Antibody Fv variants against ribosomal protein eS24

The target was small ribosomal subunit protein eS24 from Methanosarcina mazei.

Target sequence: MDIKIIKDKKNPLLNRRELDFIVKYEGSTPSRNDVRNKLAAMLNAPLELLVIQRIKTEYGMQESKGYAKLYEDADRMKQVEQEYVLKRNAVPGSETEGEEA

Starting Fv, numbered sequentially along each chain: VH: QVQLQQSGPRLVRPSQTLSLTCAISGDSVSNTHNIWSWIRQSPSRGLEWLGRTYYFSRWYNDYAVSVKSRITVNPDTSRNQFTLQLNSVTPEDTALYYCARTSFSREEKGGRAFGYWGQGTLVTVSS VL: QSALTQPASVSGSPGQSITISCTGTSSDVGYSGYVNWYQQHPDKAPKVLLYEDSKRASGVSSRFSGSKSGNTASLTISGLQAEDQADYHCSSLDNNGYDVFGGGTKLTVL

The predicted pose of the binder on its target:
Amino acid sequence: MDIKIIKDKKNPLLNRRELDFIVKYEGSTPSRNDVRNKLAAMLNAPLELLVIQRIKTEYGMQESKGYAKLYEDADRMKQVEQEYVLKRNAVPGSETEGEEA
Amino acid sequence: QVQLQQSGPRLVRPSQTLSLTCAISGDSVSNTHNIWSWIRQSPSRGLEWLGRTYYFSRWYNDYAVSVKSRITVNPDTSRNQFTLQLNSVTPEDTALYYCARTSFSREEKGGRAFGYWGQGTLVTVSS
Amino acid sequence: QSALTQPASVSGSPGQSITISCTGTSSDVGYSGYVNWYQQHPDKAPKVLLYEDSKRASGVSSRFSGSKSGNTASLTISGLQAEDQADYHCSSLDNNGYDVFGGGTKLTVL
């Protein structure tokens, strides 16, 4: 799959970049994790700061439109983002969650 | 301290496969904060990014459109290295090849730049 | 042809300031990408000077500064020294996530 960023705008009030992108693929719609991981690599962005808000498939085309947010730091992200969005974008095996005894 | 040491043949015949190795010390190829790339340099094209490999819960690859049909970049965790294979080479693939690393680490201040480079390997493609 | 346009060469005398331009498009330099600058001495790998348009890499002199306006980024070297004689490359991410480079600029210190 190939990703193209079509809009990349700074939001200084929320200390983040807001990204519109297109995912072109063959076969089934890509997973949210694969899109986030490739987009992070494209941006050289920390995985923990990149949030995929939504990915929507276009009918009749093998492509999806997406919206993502890249925060300046994790504290700001936790202040701004809704919990369900953070849960959908949790990095598997990440230490962003607290340690358990 | 991180060091990248390259190895591989310097002469390759047309239509053959160019293979290069980048050995890593001071870091792990599977470090989830780092991306491992191959870049080449020639007088006619300057610097050209070719592709990368990285580990985010599983291995991923991204390749430049110009070489996508011919390139493979493979990690080797047991030897802590990554390789370049470029198939069906022509004289236009003659270049100085570098491996390089970028980092997402919050502890490392270098942003999106290639902060660590191998020593370079001049590969000539000729009959 | 390189994706980003740099002058092929520039020159200056010791102590002077020079500026090297790097012009791209709205799909790379201008889309809010990250412009990097590299110094490359003969027979050596490139070394990061600046990243994220204007931030200096560790150990880089404050004589090196960067700026960006629209689709053009600039590297300024003040107080030129003999060791500044080298090739200089700009790079950016494009909107497909590829690293794109300028053609390079040879700086001669007179």

All interfaces were modelled, and their effects on binding were predicted rather than measured.

Candidate 1 combined heavy F104W with light N96F and was predicted to impair binding. Heavy Trp104 kept target Asn44 and Ala45 and reached Pro46, but gave up the helix residues Ala40 and Ala41. Light Phe96 rested on target Ile3 and Lys4, which asparagine had only grazed. The Fv shifted, possibly to accommodate the larger rings.

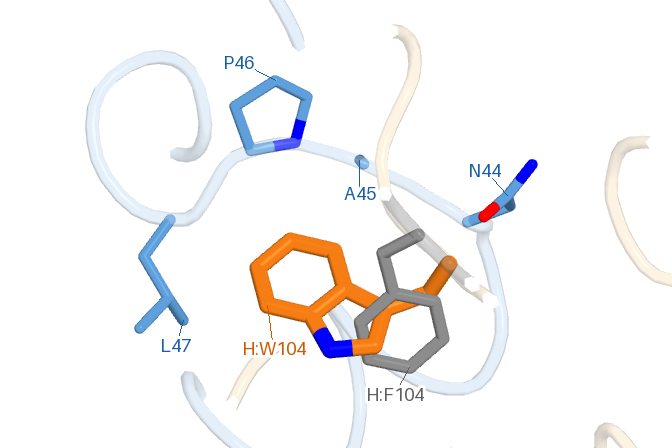
Heavy F104W, with the old binder overlaid on the new pose, showing the old side chain in gray, the new in orange and target Asn44, Ala45, Pro46 and Leu47 in blue. Only one of the repeated predictions is pictured each time, with dashes for its possible hydrogen bonds; the text counts only contacts that most of the models share.

Predicted affinity fell sharply for candidate 2, which carried heavy F56S and light N95S. Heavy Phe56 had lain against target Asn37 and Leu47, and light Asn95 had hydrogen-bonded to the backbone of target Ile5. Shortening both may have loosened separate anchors, but the variant could not be placed reliably.

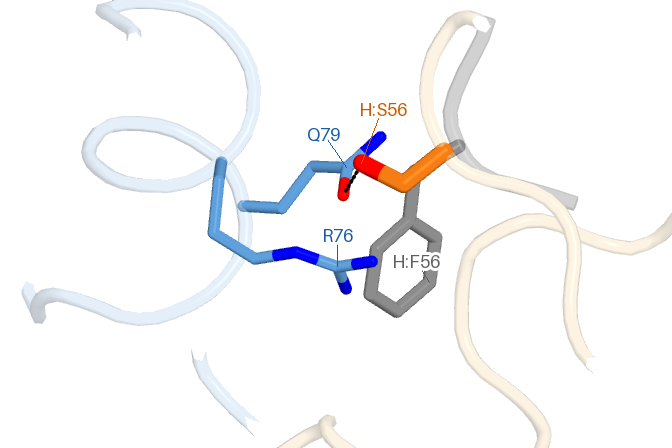
Heavy F56S near target Arg76 and Gln79, with the old binder overlaid on the new pose.

Candidate 3, heavy Y54F with light N95S, came out far behind in the prediction. It removed the hydroxyl from the ring over target Ala41 and the amide beside target Lys4 and Ile5. Its binding mode was too uncertain for contacts to explain the loss.

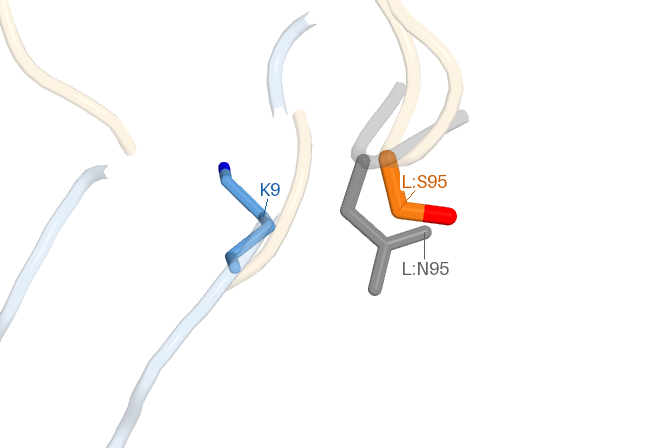
Light N95S near target Lys9, with the old binder overlaid on the new pose.

Heavy R106V, candidate 4, left predicted binding essentially unchanged and was not kept. The arginine had no stable partner in this background, and valine only brushed target Pro46 and Leu49, so apparently little was lost or gained.

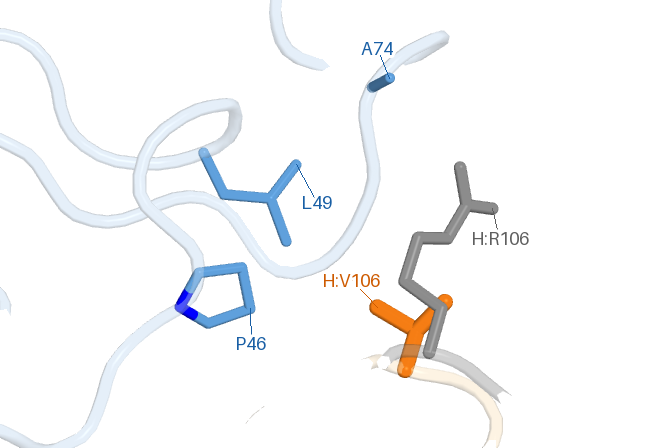
Heavy R106V beside target Pro46, Leu49 and Ala74.

Candidate 5, heavy T102S, was predicted to diminish binding greatly. Heavy Thr102 had only skimmed target Asn44, yet removing its methyl group left no dependable pose. So light a contact did not explain the result, although the branched side chain may help shape CDR-H3.

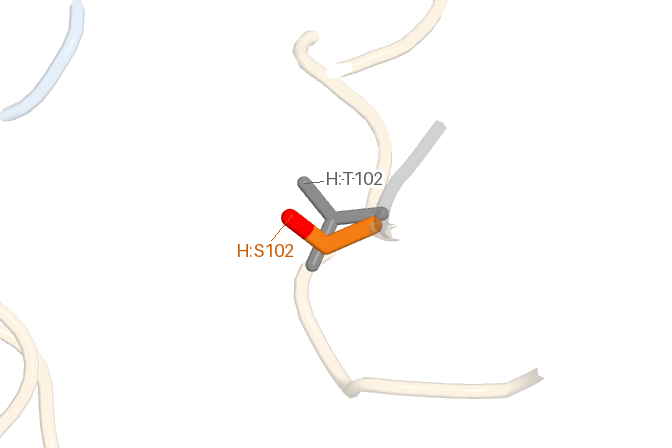
Heavy T102S, with the old binder overlaid on the new pose and no target residue near enough to draw.

With heavy Y54N and light Y34D in candidate 6, predicted affinity fell. Heavy Tyr54 had covered target Ala41, and light Tyr34 had leaned on and hydrogen-bonded to target Arg17. In a shifted pose, the replacements bonded instead to target Asn37 and Asn44, respectively. These small polar groups seemed unable to make up for the aromatic surfaces.

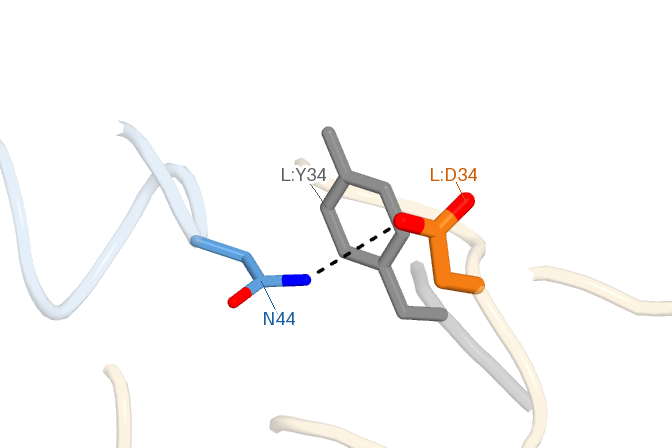
Light Y34D beside target Asn44, with the old binder overlaid on the new pose.

Candidate 7 paired heavy Y54F with heavy F104T, was predicted to improve binding and became the current lead. Heavy Phe54 stayed on target Ala41. Heavy Thr104 retained the target loop residues Asn44 and Ala45 but released Ala40 and Ala41, while heavy Phe56 gained contact with target Ala41. A smaller residue may fit better where helix meets loop, although neither replacement was tested alone.

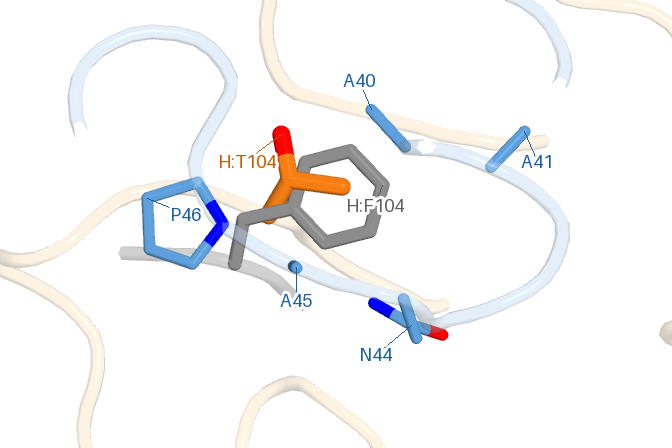
Heavy F104T among target Ala40, Ala41, Asn44, Ala45 and Pro46.

Candidate 8, heavy T104S, came out behind the current lead in the prediction. Serine still touched target Asn44 and Ala45 and added a backbone hydrogen bond to Asn44, but heavy Tyr60 lost contacts with target Asp34, Asn37 and Lys38. The threonine methyl may help seat the Fv along this helix.

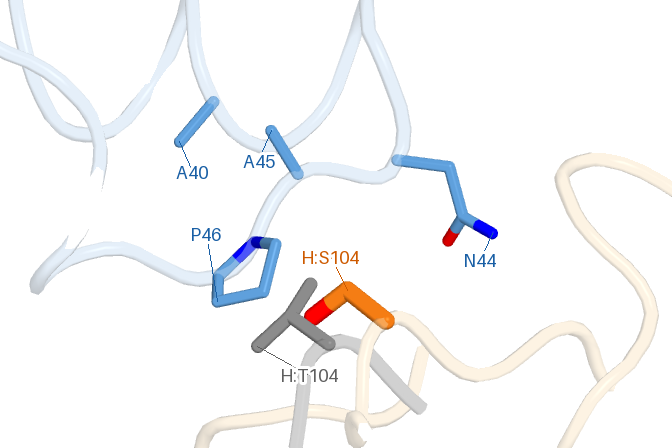
Heavy T104S beside target Ala40, Asn44, Ala45 and Pro46.

Heavy I35Y and heavy N61Q together, in candidate 9, were predicted to diminish binding. Heavy Tyr35 still met target Ala41, and heavy Gln61 preserved the backbone hydrogen bond to target Lys38. However, heavy Phe56 left target Ala41, and heavy Arg106 lost the packing against target Pro46 and Glu48 that it had in the current lead. Crowding around the alanine was one possible cause.

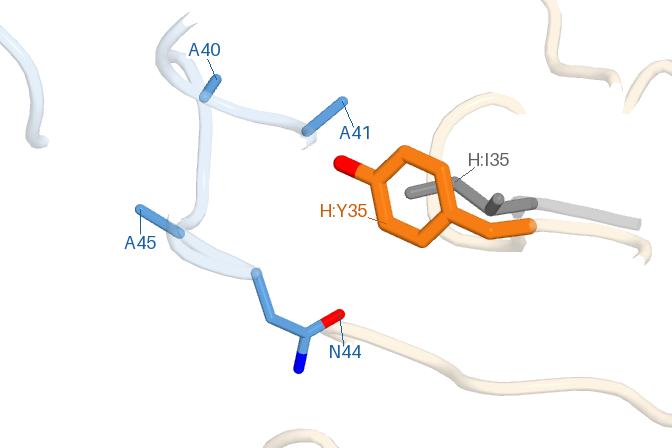
Heavy I35Y beside target Ala40, Ala41, Asn44 and Ala45.

Candidate 10 introduced heavy T104F and heavy R106I, and predicted affinity fell steeply. In the current lead, heavy Thr104 sat against target Asn44 and Ala45, while heavy Arg106 lay along target Pro46, Glu48 and Leu49 and formed salt bridges with Glu48 and Glu95. No trustworthy pose emerged for the variant. The restored bulk, the lost charge or both could have been responsible.

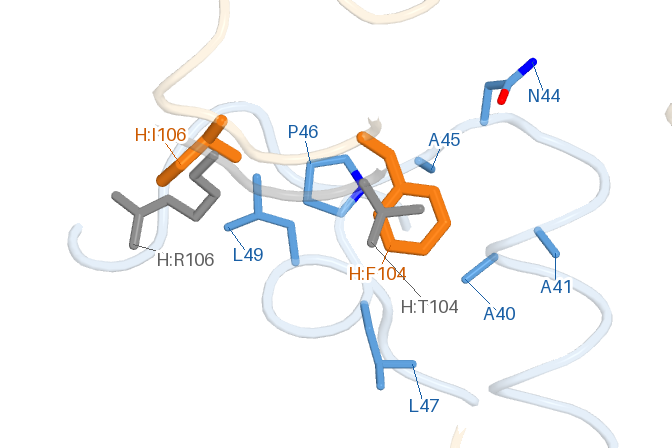
Heavy T104F and R106I near target Ala40, Ala41, Asn44 through Leu47, and Leu49.

On its own in candidate 11, heavy F56S was predicted to impair binding. Serine kept the backbone hydrogen bond to target Asn37 and added a side-chain bond, but no longer reached target Ala41 or Leu47. Heavy Arg106 also lost its salt bridge to target Glu48. The new polar contact apparently did not repay the lost hydrophobic cover.

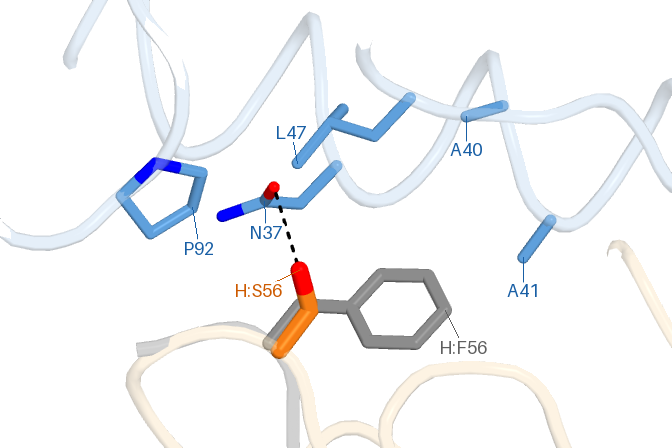
Heavy F56S among target Asn37, Ala40, Ala41, Leu47 and Pro92.

Candidate 12, heavy F54Y with light S32Y, came out ahead in the prediction and became the current lead. Heavy Tyr54 lay on target Ala41 as phenylalanine had. Light Ser32 had scarcely reached target Asp8 and Arg17, whereas tyrosine spread over target Ile5, Ile6 and Asp8. Light Tyr31 gave up target Ile5 and Asp8, and light Asn95 lost its main-chain pairing with Ile5. The new ring on the target strand plausibly outweighed these losses, though its effect was not isolated.

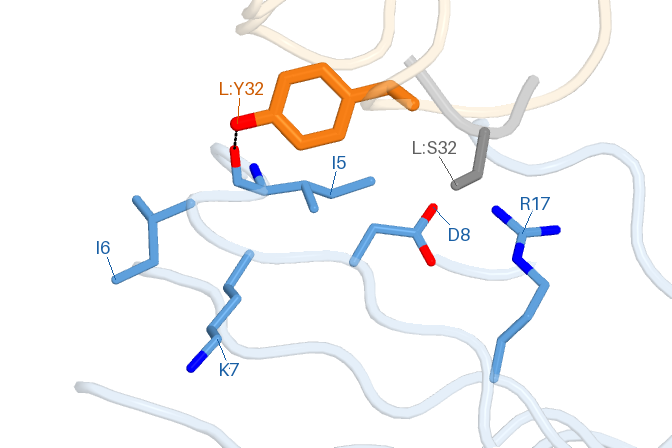
Light S32Y beside target Ile5, Ile6, Lys7, Asp8 and Arg17.

When candidate 13 introduced heavy F56Q, predicted affinity fell. Glutamine still touched target Asn37 but lost the backbone hydrogen bond to it, along with the contacts to target Ala41 and Leu47. Like serine, it appeared too polar for this nonpolar patch.

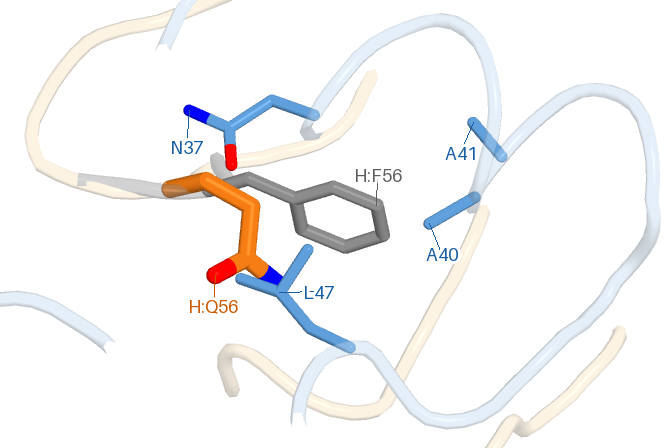
Heavy F56Q beside target Asn37, Ala40, Ala41 and Leu47.

Candidate 14 combined heavy R106P with light N95S, finished about level in the prediction and was not carried forward. Heavy Pro106 kept target Pro46 and lost Leu49, while light Ser95, like the asparagine, only grazed target Lys4 and Ile5. In the current lead, heavy Arg106 had no salt bridges and light Asn95 no hydrogen bonds to the target, which may explain the tolerance.

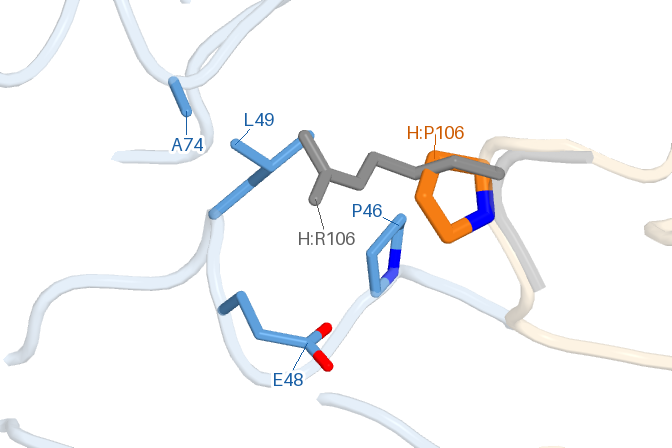
Heavy R106P near target Pro46, Glu48, Leu49 and Ala74.

Light L93R, candidate 15, was predicted to boost binding greatly and became the current lead. Leucine had made only glancing contact with target Met42. Arginine settled against target Met42 and Asn44 and hydrogen-bonded to Asn44 and to the backbone of Ala41 and Met42. Carbonyl groups at the C-terminal end of a helix lack their usual partners, so a long, positively charged donor probably suited this site. Light Asn95 also regained its bonds to the backbone of target Ile5.

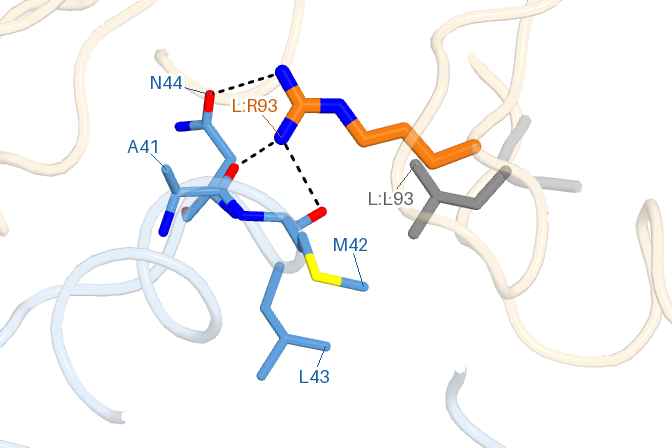
Light L93R beside target Ala41, Met42, Leu43 and Asn44.

Candidate 15 was the best of the series, with predicted binding far better than that of the starting Fv. It differed from the start by heavy F104T, light S32Y and light L93R, and its interface was modelled with confidence.

Final sequence: VH: QVQLQQSGPRLVRPSQTLSLTCAISGDSVSNTHNIWSWIRQSPSRGLEWLGRTYYFSRWYNDYAVSVKSRITVNPDTSRNQFTLQLNSVTPEDTALYYCARTSTSREEKGGRAFGYWGQGTLVTVSS VL: QSALTQPASVSGSPGQSITISCTGTSSDVGYYGYVNWYQQHPDKAPKVLLYEDSKRASGVSSRFSGSKSGNTASLTISGLQAEDQADYHCSSRDNNGYDVFGGGTKLTVL

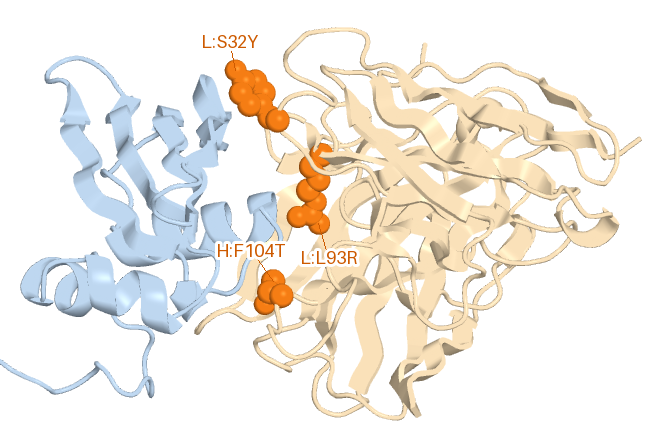
The final complex, with the target pale blue, the binder pale orange and side chains that differ from the start as orange spheres.

Overall, the predictions favored a binder that surrounded the end of the target helix at Ala41 and Met42 and the following loop at Asn44. The clearest preference was for arginine at light 93, donating hydrogen bonds to the helix backbone. Heavy 56 was best served by a hydrophobic ring over target Ala41 and Leu47, and heavy 102 and 104 by threonine rather than serine. Paired replacements suggested, less firmly, an aromatic residue at heavy 54 and tyrosine at light 32 against target Asp8.

Around this core, the best model kept heavy Tyr60 on the helix, light Asn95 bonded to target Ile5, and salt bridges from heavy Arg58, Asp62, Lys68 and Arg106 to target Asp34, Lys38, Asp2 and Glu48, respectively, although heavy 106 tolerated replacement when it had no charged partner. The predictions argued against polar side chains at heavy 56 and, from combinations only, against bulky rings at heavy 35 and 104 or small polar residues at heavy 54 and light 34.